Client: The target is mannose-6-phosphate isomerase: MKSGSLYKVGDNDQRPWGTWHVLDIGDSHVVKRIVVNPGERLSLQYHNHRSERWTAVSGHGIAEIDGTEHGLQVGHTVDIPLKATHRVSCTGDKPLVFIEIQYGELLDENDIIRLSDDYNRV

The starting design is a 73-residue minibinder: SPLLERLLEEMAKNSPEDVRRAFEVAMGFMGRPFEKEYGRPFTDEEVMQEVLGDKHLMNAFMNAMILYLEKNH

Structure prediction before any mutation:
Amino acid sequence: MKSGSLYKVGDNDQRPWGTWHVLDIGDSHVVKRIVVNPGERLSLQYHNHRSERWTAVSGHGIAEIDGTEHGLQVGHTVDIPLKATHRVSCTGDKPLVFIEIQYGELLDENDIIRLSDDYNRV
Amino acid sequence: SPLLERLLEEMAKNSPEDVRRAFEVAMGFMGRPFEKEYGRPFTDEEVMQEVLGDKHLMNAFMNAMILYLEKNH
Repeated sequence: MKSGSLYKVGDNDQRPWGTWHVLDIGDSHVVKRIVVNPGERLSLQYHNHRSERWTAVSGHGIAEIDGTEHGLQVGHTVDIPLKATHRVSCTGDKPLVFIEIQYGELLDENDIIRLSDDYNRV
Repeated sequence: SPLLERLLEEMAKNSPEDVRRAFEVAMGFMGRPFEKEYGRPFTDEEVMQEVLGDKHLMNAFMNAMILYLEKNH
């Protein structure tokens, strides 16, 4: 059995770059709200057991996916395929807020491979 | 691809020795998740077979090389 924890509704954490909150879960999905503080970015990362869809609901940012940059602003949506490297950055003066839908059969916050991290968590 | 173009640019800026080190670093980086996932060591050949078989893993491999080579400046 793989080490790690499954999500529960209400799970949240403060990270160096901002916060995340679990809003909903089902058999094959998790919904999170993610807040990225101005000037911050998440680690460059990929996941072995999930794909994701991001929809920006406030602020401005950039999604780097498989080496290609995509602008994020209110209403913009991007898809992150399984195992695709990705990173999001907040580019405005207000926090970037987006809704992340995760899809997969085993959804676990510990399912993360970090390639680069401004906070040395790699 | 954009990652391949970036990798070729970084390789041109670096010595052959540093490029070889970047390759070794990227191999080690990719191998650790496979060992964790499957519970056994992977040889370099096995790692390369997995990477060559998945475009996203190839992108992760190239990203790892780029990150190493950028830090050498």

How does it sit?

Consultant: All structures and binding effects here are computed, not measured. Binder helix 2 lays F29 against target Y46, I113, R114 and L115, with P33 on I113 and E37 hydrogen-bonded to H49. On helix 4, binder H56 and N59 hydrogen-bond to target D66, L57 and A60 meet target Y46, and N63 and L67 reach target L115. From helix 1, binder L3 rests on the target loop at D66 and G67.

Client: Good or bad for binding: F29->Y + E37->S?

Consultant: Very bad, as predicted. No reliable pose remains. A hydroxyl on binder residue 29 may fit poorly near target I113 and L115, and serine may be too short to reach target H49.

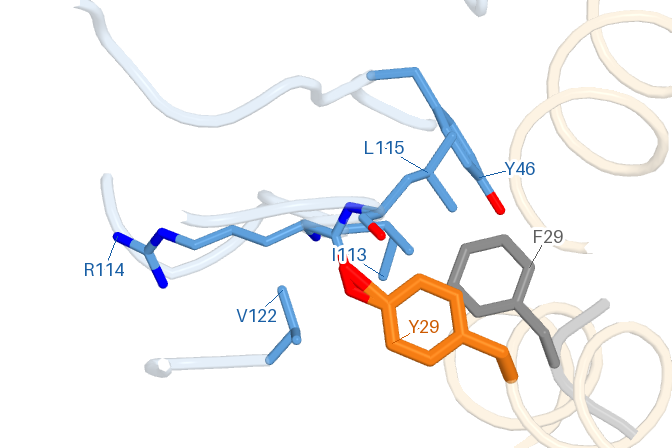
F29->Y beside target Y46, I113, R114 and L115, with the old side chain gray, the new one orange and the target residues blue. The close-ups each come from a single predicted structure, whose polar contacts are dashed; the text counts only contacts that most of the models share.

Client: True or false: G31->A + P33->L would cost the binder some binding.

Consultant: True, the predicted loss is large. Binder G31 has no steady contact, while P33 leans on target I113. Both edits add bulk, but with the variant's placement uncertain, crowding is only a guess.

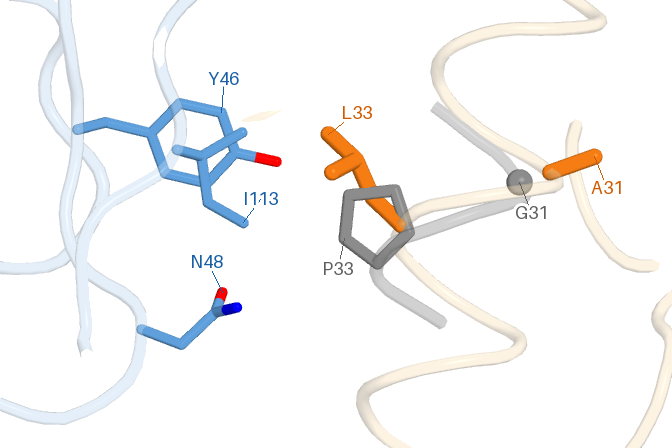
G31->A + P33->L with target Y46, N48 and I113.

Client: In the model, does H56->N + L57->S tighten or loosen the complex?

Consultant: It loosens it greatly, leaving no dependable pose. Binder H56 bonds to target D66 and nestles against P81, K83 and A84, while binder L57 spans target Y46 and K83. Smaller polar residues probably fill that space poorly.

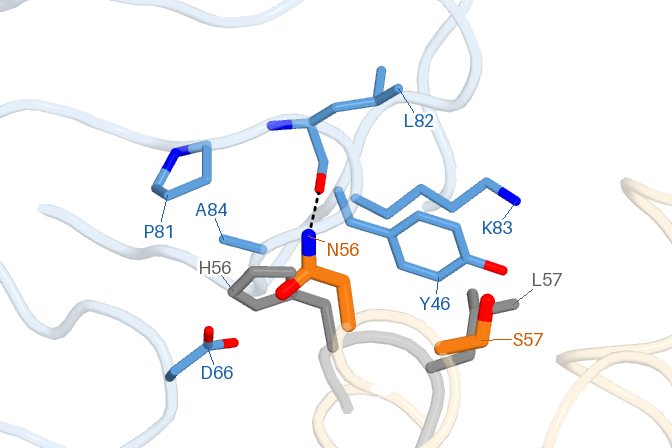
H56->N + L57->S with target Y46, D66 and P81 through A84.

Client: Characterise the effect of H56->I + N59->S on binding.

Consultant: Strongly unfavourable in the prediction, with no settled placement. Both original residues hydrogen-bond to target D66. Isoleucine's side chain cannot, and serine has less reach, though their shares of the loss are unknown.

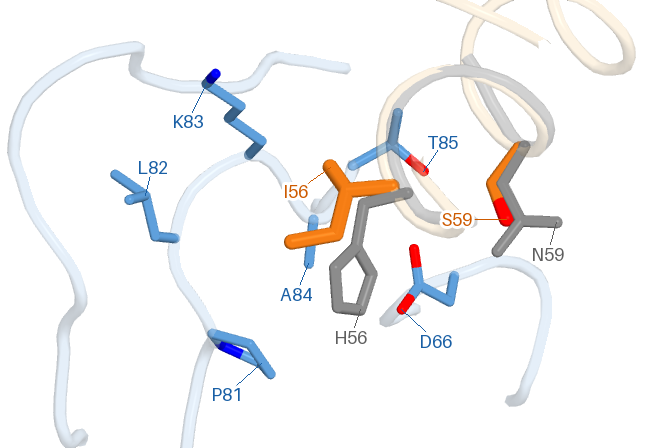
H56->I + N59->S laid onto the earlier pose, near target D66, K83 and T85.

Client: Does L3->Q + L67->V improve affinity?

Consultant: No, predicted affinity drops. Binder Q3 still meets target D66 and G67, but V67 only grazes target L115 and S116, and binder N63 also loses L115. The shorter valine is a plausible cause.

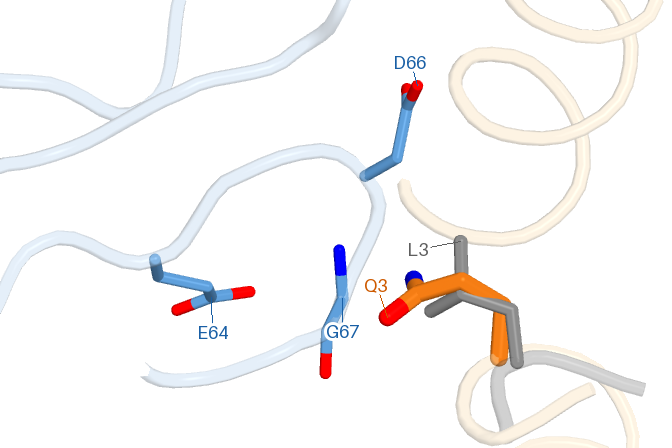
L3->Q with target E64, D66 and G67.

Client: Good or bad for binding: H56->N + A60->M?

Consultant: Bad by a wide predicted margin, and the pose is uncertain. The histidine ring leaves the target loops, and methionine may be too large where binder A60 sits against target Y46.

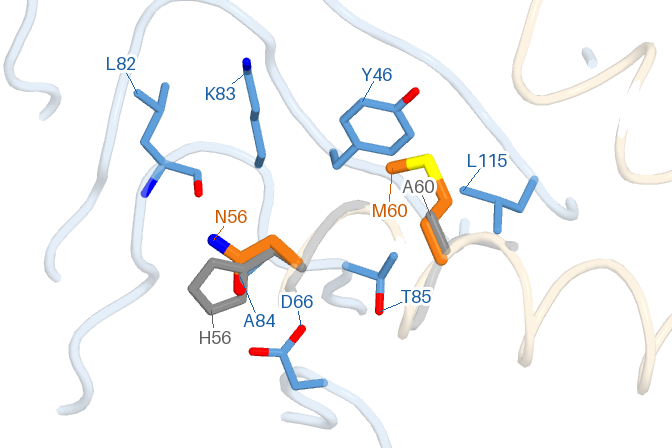
H56->N + A60->M overlaid on the earlier pose, near target Y46, D66 and K83.

Client: True or false: A60->I + L67->F would cost some binding.

Consultant: True, much of the modelled binding is lost. Binder A60 touches target Y46, and L67 touches target L115 and S116. Larger hydrophobic groups may overfill these sites, but there is no trustworthy pose to confirm it.

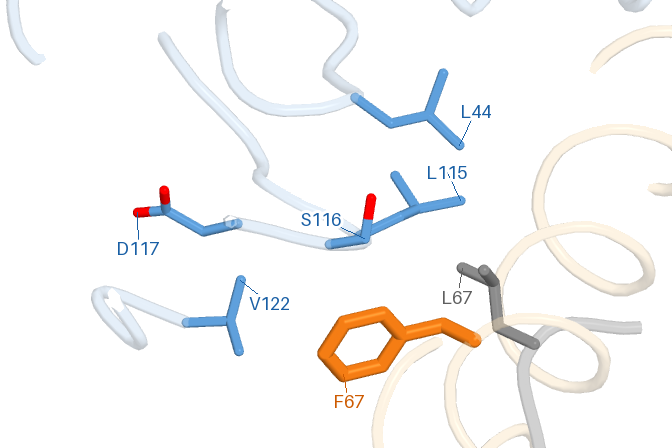
L67->F with target L44, L115 and S116.

Client: Does R6->P + D54->Q tighten or loosen the modelled complex?

Consultant: It loosens it severely, with no clear docking. Binder R6 only brushes target E64 and G67, as binder D54 does target K83, so contacts explain little. Proline may disrupt helix 1.

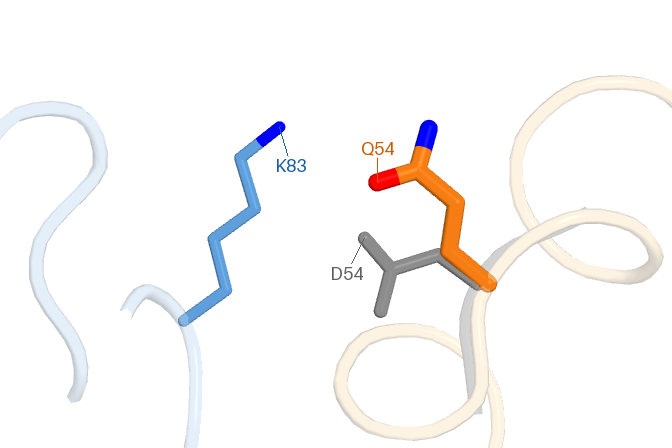
D54->Q laid onto the earlier pose, beside target K83.

Client: Characterise the effect of E37->D + N59->S.

Consultant: Unfavourable: predicted binding suffers. The shorter binder D37 loses the hydrogen bond to target H49 and only skims that loop. Binder S59 still touches target D66 without bonding to it, and binder N63 slips off target L115. Either edit could be responsible.

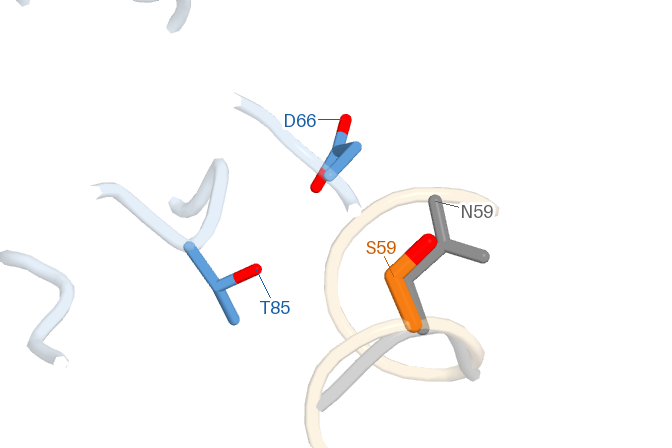
N59->S with target D66 and T85.

Client: Can you tell me whether H56->E + I66->L improves affinity?

Consultant: No, computed affinity falls steeply, and no convincing pose emerges. Binder I66 has no steady target contact. Glutamate at 56 replaces a hydrogen-bond partner of target D66 with a like charge, which probably repels it.

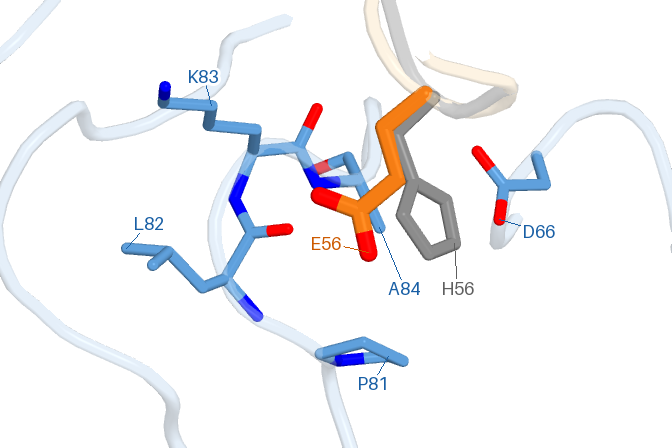
H56->E overlaid on the earlier pose, near target D66 and P81 through A84.

Client: Good or bad for binding: L3->Y + N59->D?

Consultant: Very bad in the model, which cannot place the binder reliably. Both original residues touch target D66. Aspartate may repel that acid, and tyrosine may crowd its loop.

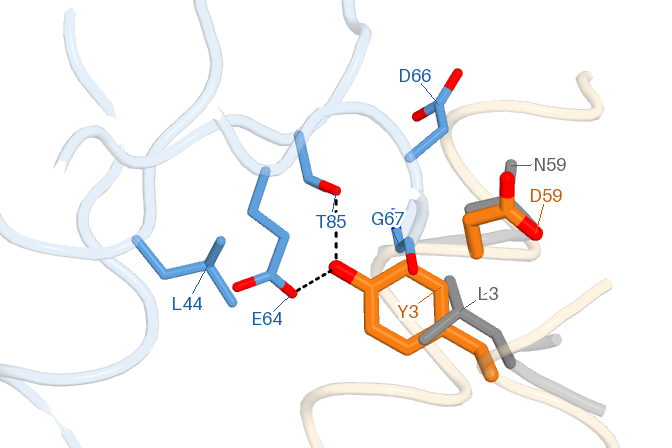
L3->Y + N59->D with target E64, D66 and G67.

Client: True or false: P33->D + A64->V would cost some binding.

Consultant: False; it gains predicted binding and becomes the best design so far. Binder D33 keeps target I113, now lies against Y46, and hydrogen-bonds to Y46 and N48. Binder V64 settles onto target L115, which alanine hardly reaches. Binder E37 also draws against target N48 and H49, though F29 loses target R114. Either edit may help, and both carry forward.

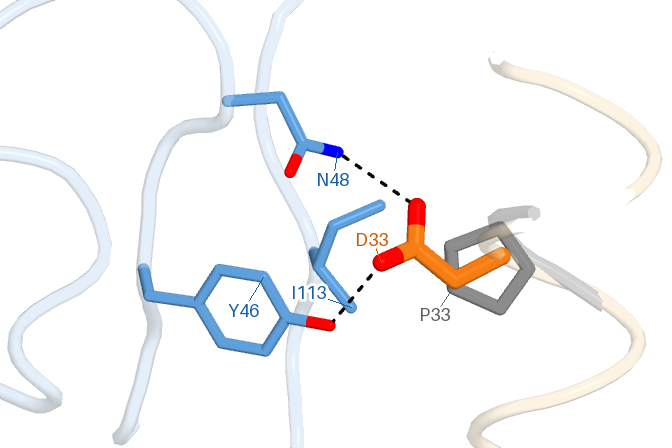
P33->D with target Y46, N48 and I113.

Client: In the model, does adding G28->R + Y38->N tighten or loosen the complex?

Consultant: It tightens the complex, so both edits join the best design so far. Neither position has a steady target contact before or after, so the contacts do not explain the gain.

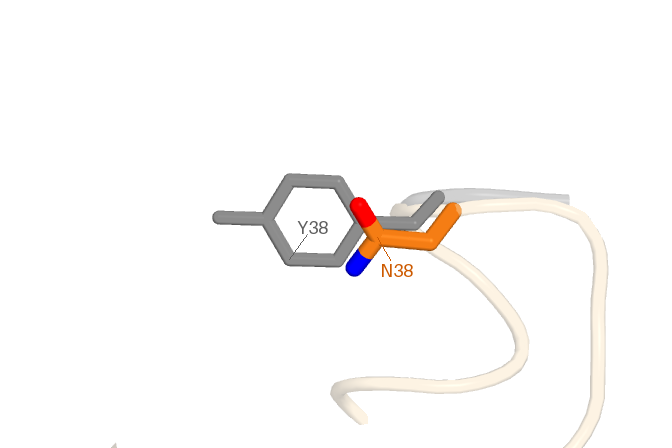
Y38->N, with no target residue near enough to draw.

Client: Characterise the effect of R6->H + D33->E.

Consultant: Unfavourable: modelled binding falls below the best design so far. Binder H6 loses arginine's faint touch on target E64. Binder E33 keeps target I113 but loses Y46 and N48, although binder E37 gains a bond to N48. Glutamate retains the charge, so its extra length may spoil the geometry.

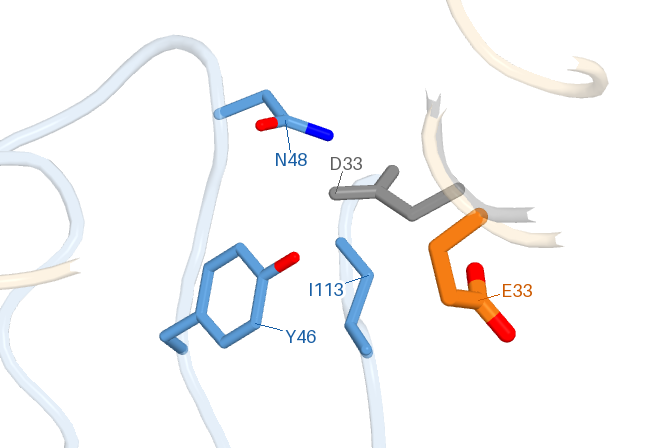
D33->E with target Y46, N48 and I113.

Client: Does L3->N + H56->R improve affinity?

Consultant: No, predicted affinity drops sharply, with no credible pose. Arginine could in principle pair with target D66, but may not fit histidine's niche. Asparagine also offers the target loop less nonpolar surface than leucine.

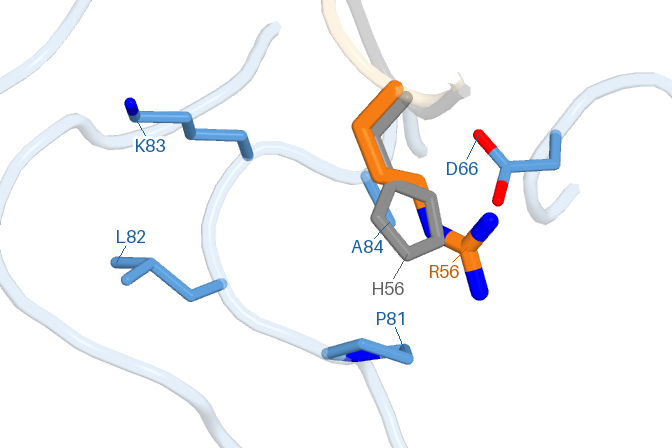
H56->R with target D66 and P81 through A84.

Client: Good or bad for binding: F29->E + D54->E?

Consultant: Very bad, by the prediction. Binder F29 covers target I113 and L115, whereas E29 scarcely reaches L115. Binder D33 and N63 lose packing too. Binder E54 gains contact with target K83, so putting a charge on the hydrophobic patch seems the likelier problem.

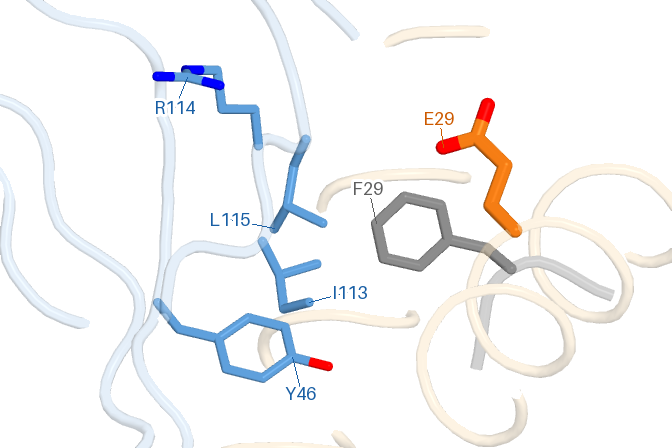
F29->E with target Y46, I113, R114 and L115.

Client: True or false: L3->G + D33->T would cost some binding.

Consultant: True, and the computed loss is large. Binder G3 lets go of target D66 and G67, and T33 keeps only target I113, giving up the bonds to Y46 and N48. Binder N63 also loses target T85 and L115, so several sites appear to weaken together.

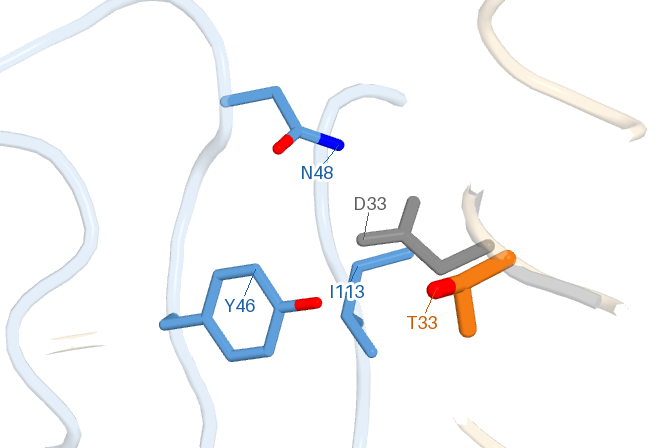
D33->T with target Y46, N48 and I113.

Client: Does L57->M + N59->W tighten or loosen the modelled complex?

Consultant: It tightens it, and both edits enter the best design so far. Binder M57 keeps leucine's partners, target Y46 and K83. Binder W59 lies against target D66 without asparagine's hydrogen bond, and binder N63 loses target L44 and its bond to T85. Those bonds appear dispensable here. The broad ring or the flexible methionine may fit better, but the contacts do not show why.

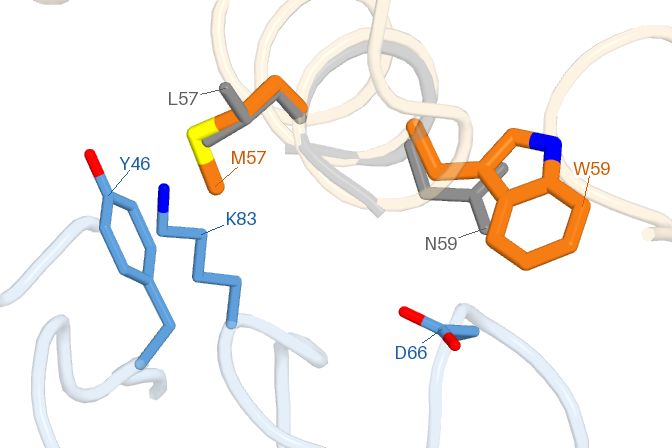
L57->M + N59->W with target Y46, D66 and K83.

Client: Characterise the effect of M30->E + D33->T.

Consultant: Strongly unfavourable for predicted binding. Binder residue 30 only brushes target Y46 either way, while T33 again loses the bonds to target Y46 and N48. A new salt bridge from binder D54 to target K83 does not compensate. Losing aspartate is the likely cause, though E30 may contribute.

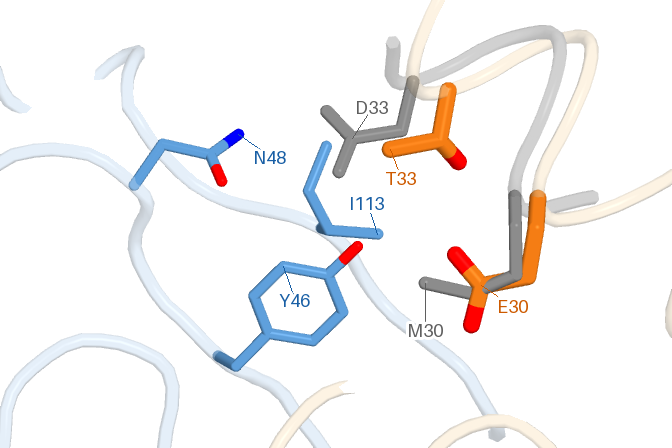
M30->E + D33->T with target Y46, N48 and I113.

Client: Which design comes out best overall?

Consultant: The one carrying G28->R + P33->D + Y38->N + L57->M + N59->W + A64->V. It is predicted to bind far better than the start, with a confidently modelled interface.

Its sequence is: SPLLERLLEEMAKNSPEDVRRAFEVAMRFMGRDFEKENGRPFTDEEVMQEVLGDKHMMWAFMNVMILYLEKNH

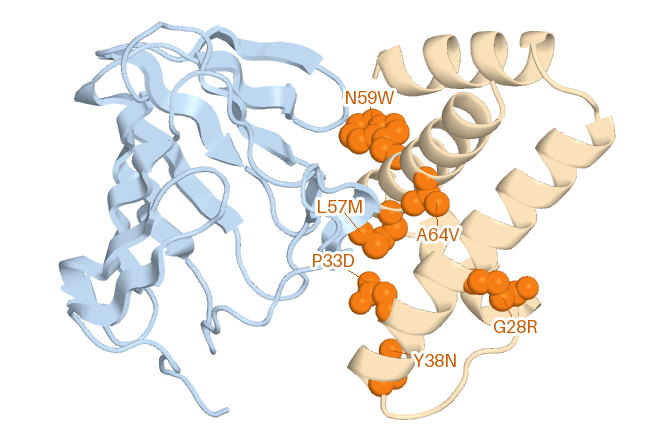
The final complex, with the target pale blue, the binder pale orange and side chains that differ from the start as orange spheres.

Client: What does this target want from a binder?

Consultant: Every variant pairs two edits, so lessons about single positions are inferences. Along the target strand bearing I113 and L115, the predictions favor hydrophobic cover from binder F29, V64 and L67, with N63 alongside. Next to it, they favor acids of the right length: binder D33 to bond with target Y46 and N48, and binder E37 to reach target H49.

Around target D66 and K83, they favor binder H56, which both bonds and packs, along with L3 and the pair M57 and W59. Binder A60 seems best kept small against target Y46. Binder R28 and N38 are favored together, without a clear structural reason.

The predictions argue against replacing binder H56 or L3, making position 29 more polar, swapping D33 for glutamate or threonine, shortening E37, enlarging A60, or resizing L67. They also discourage proline within helix 1, and acids at binder positions 56 and 59, which face target D66.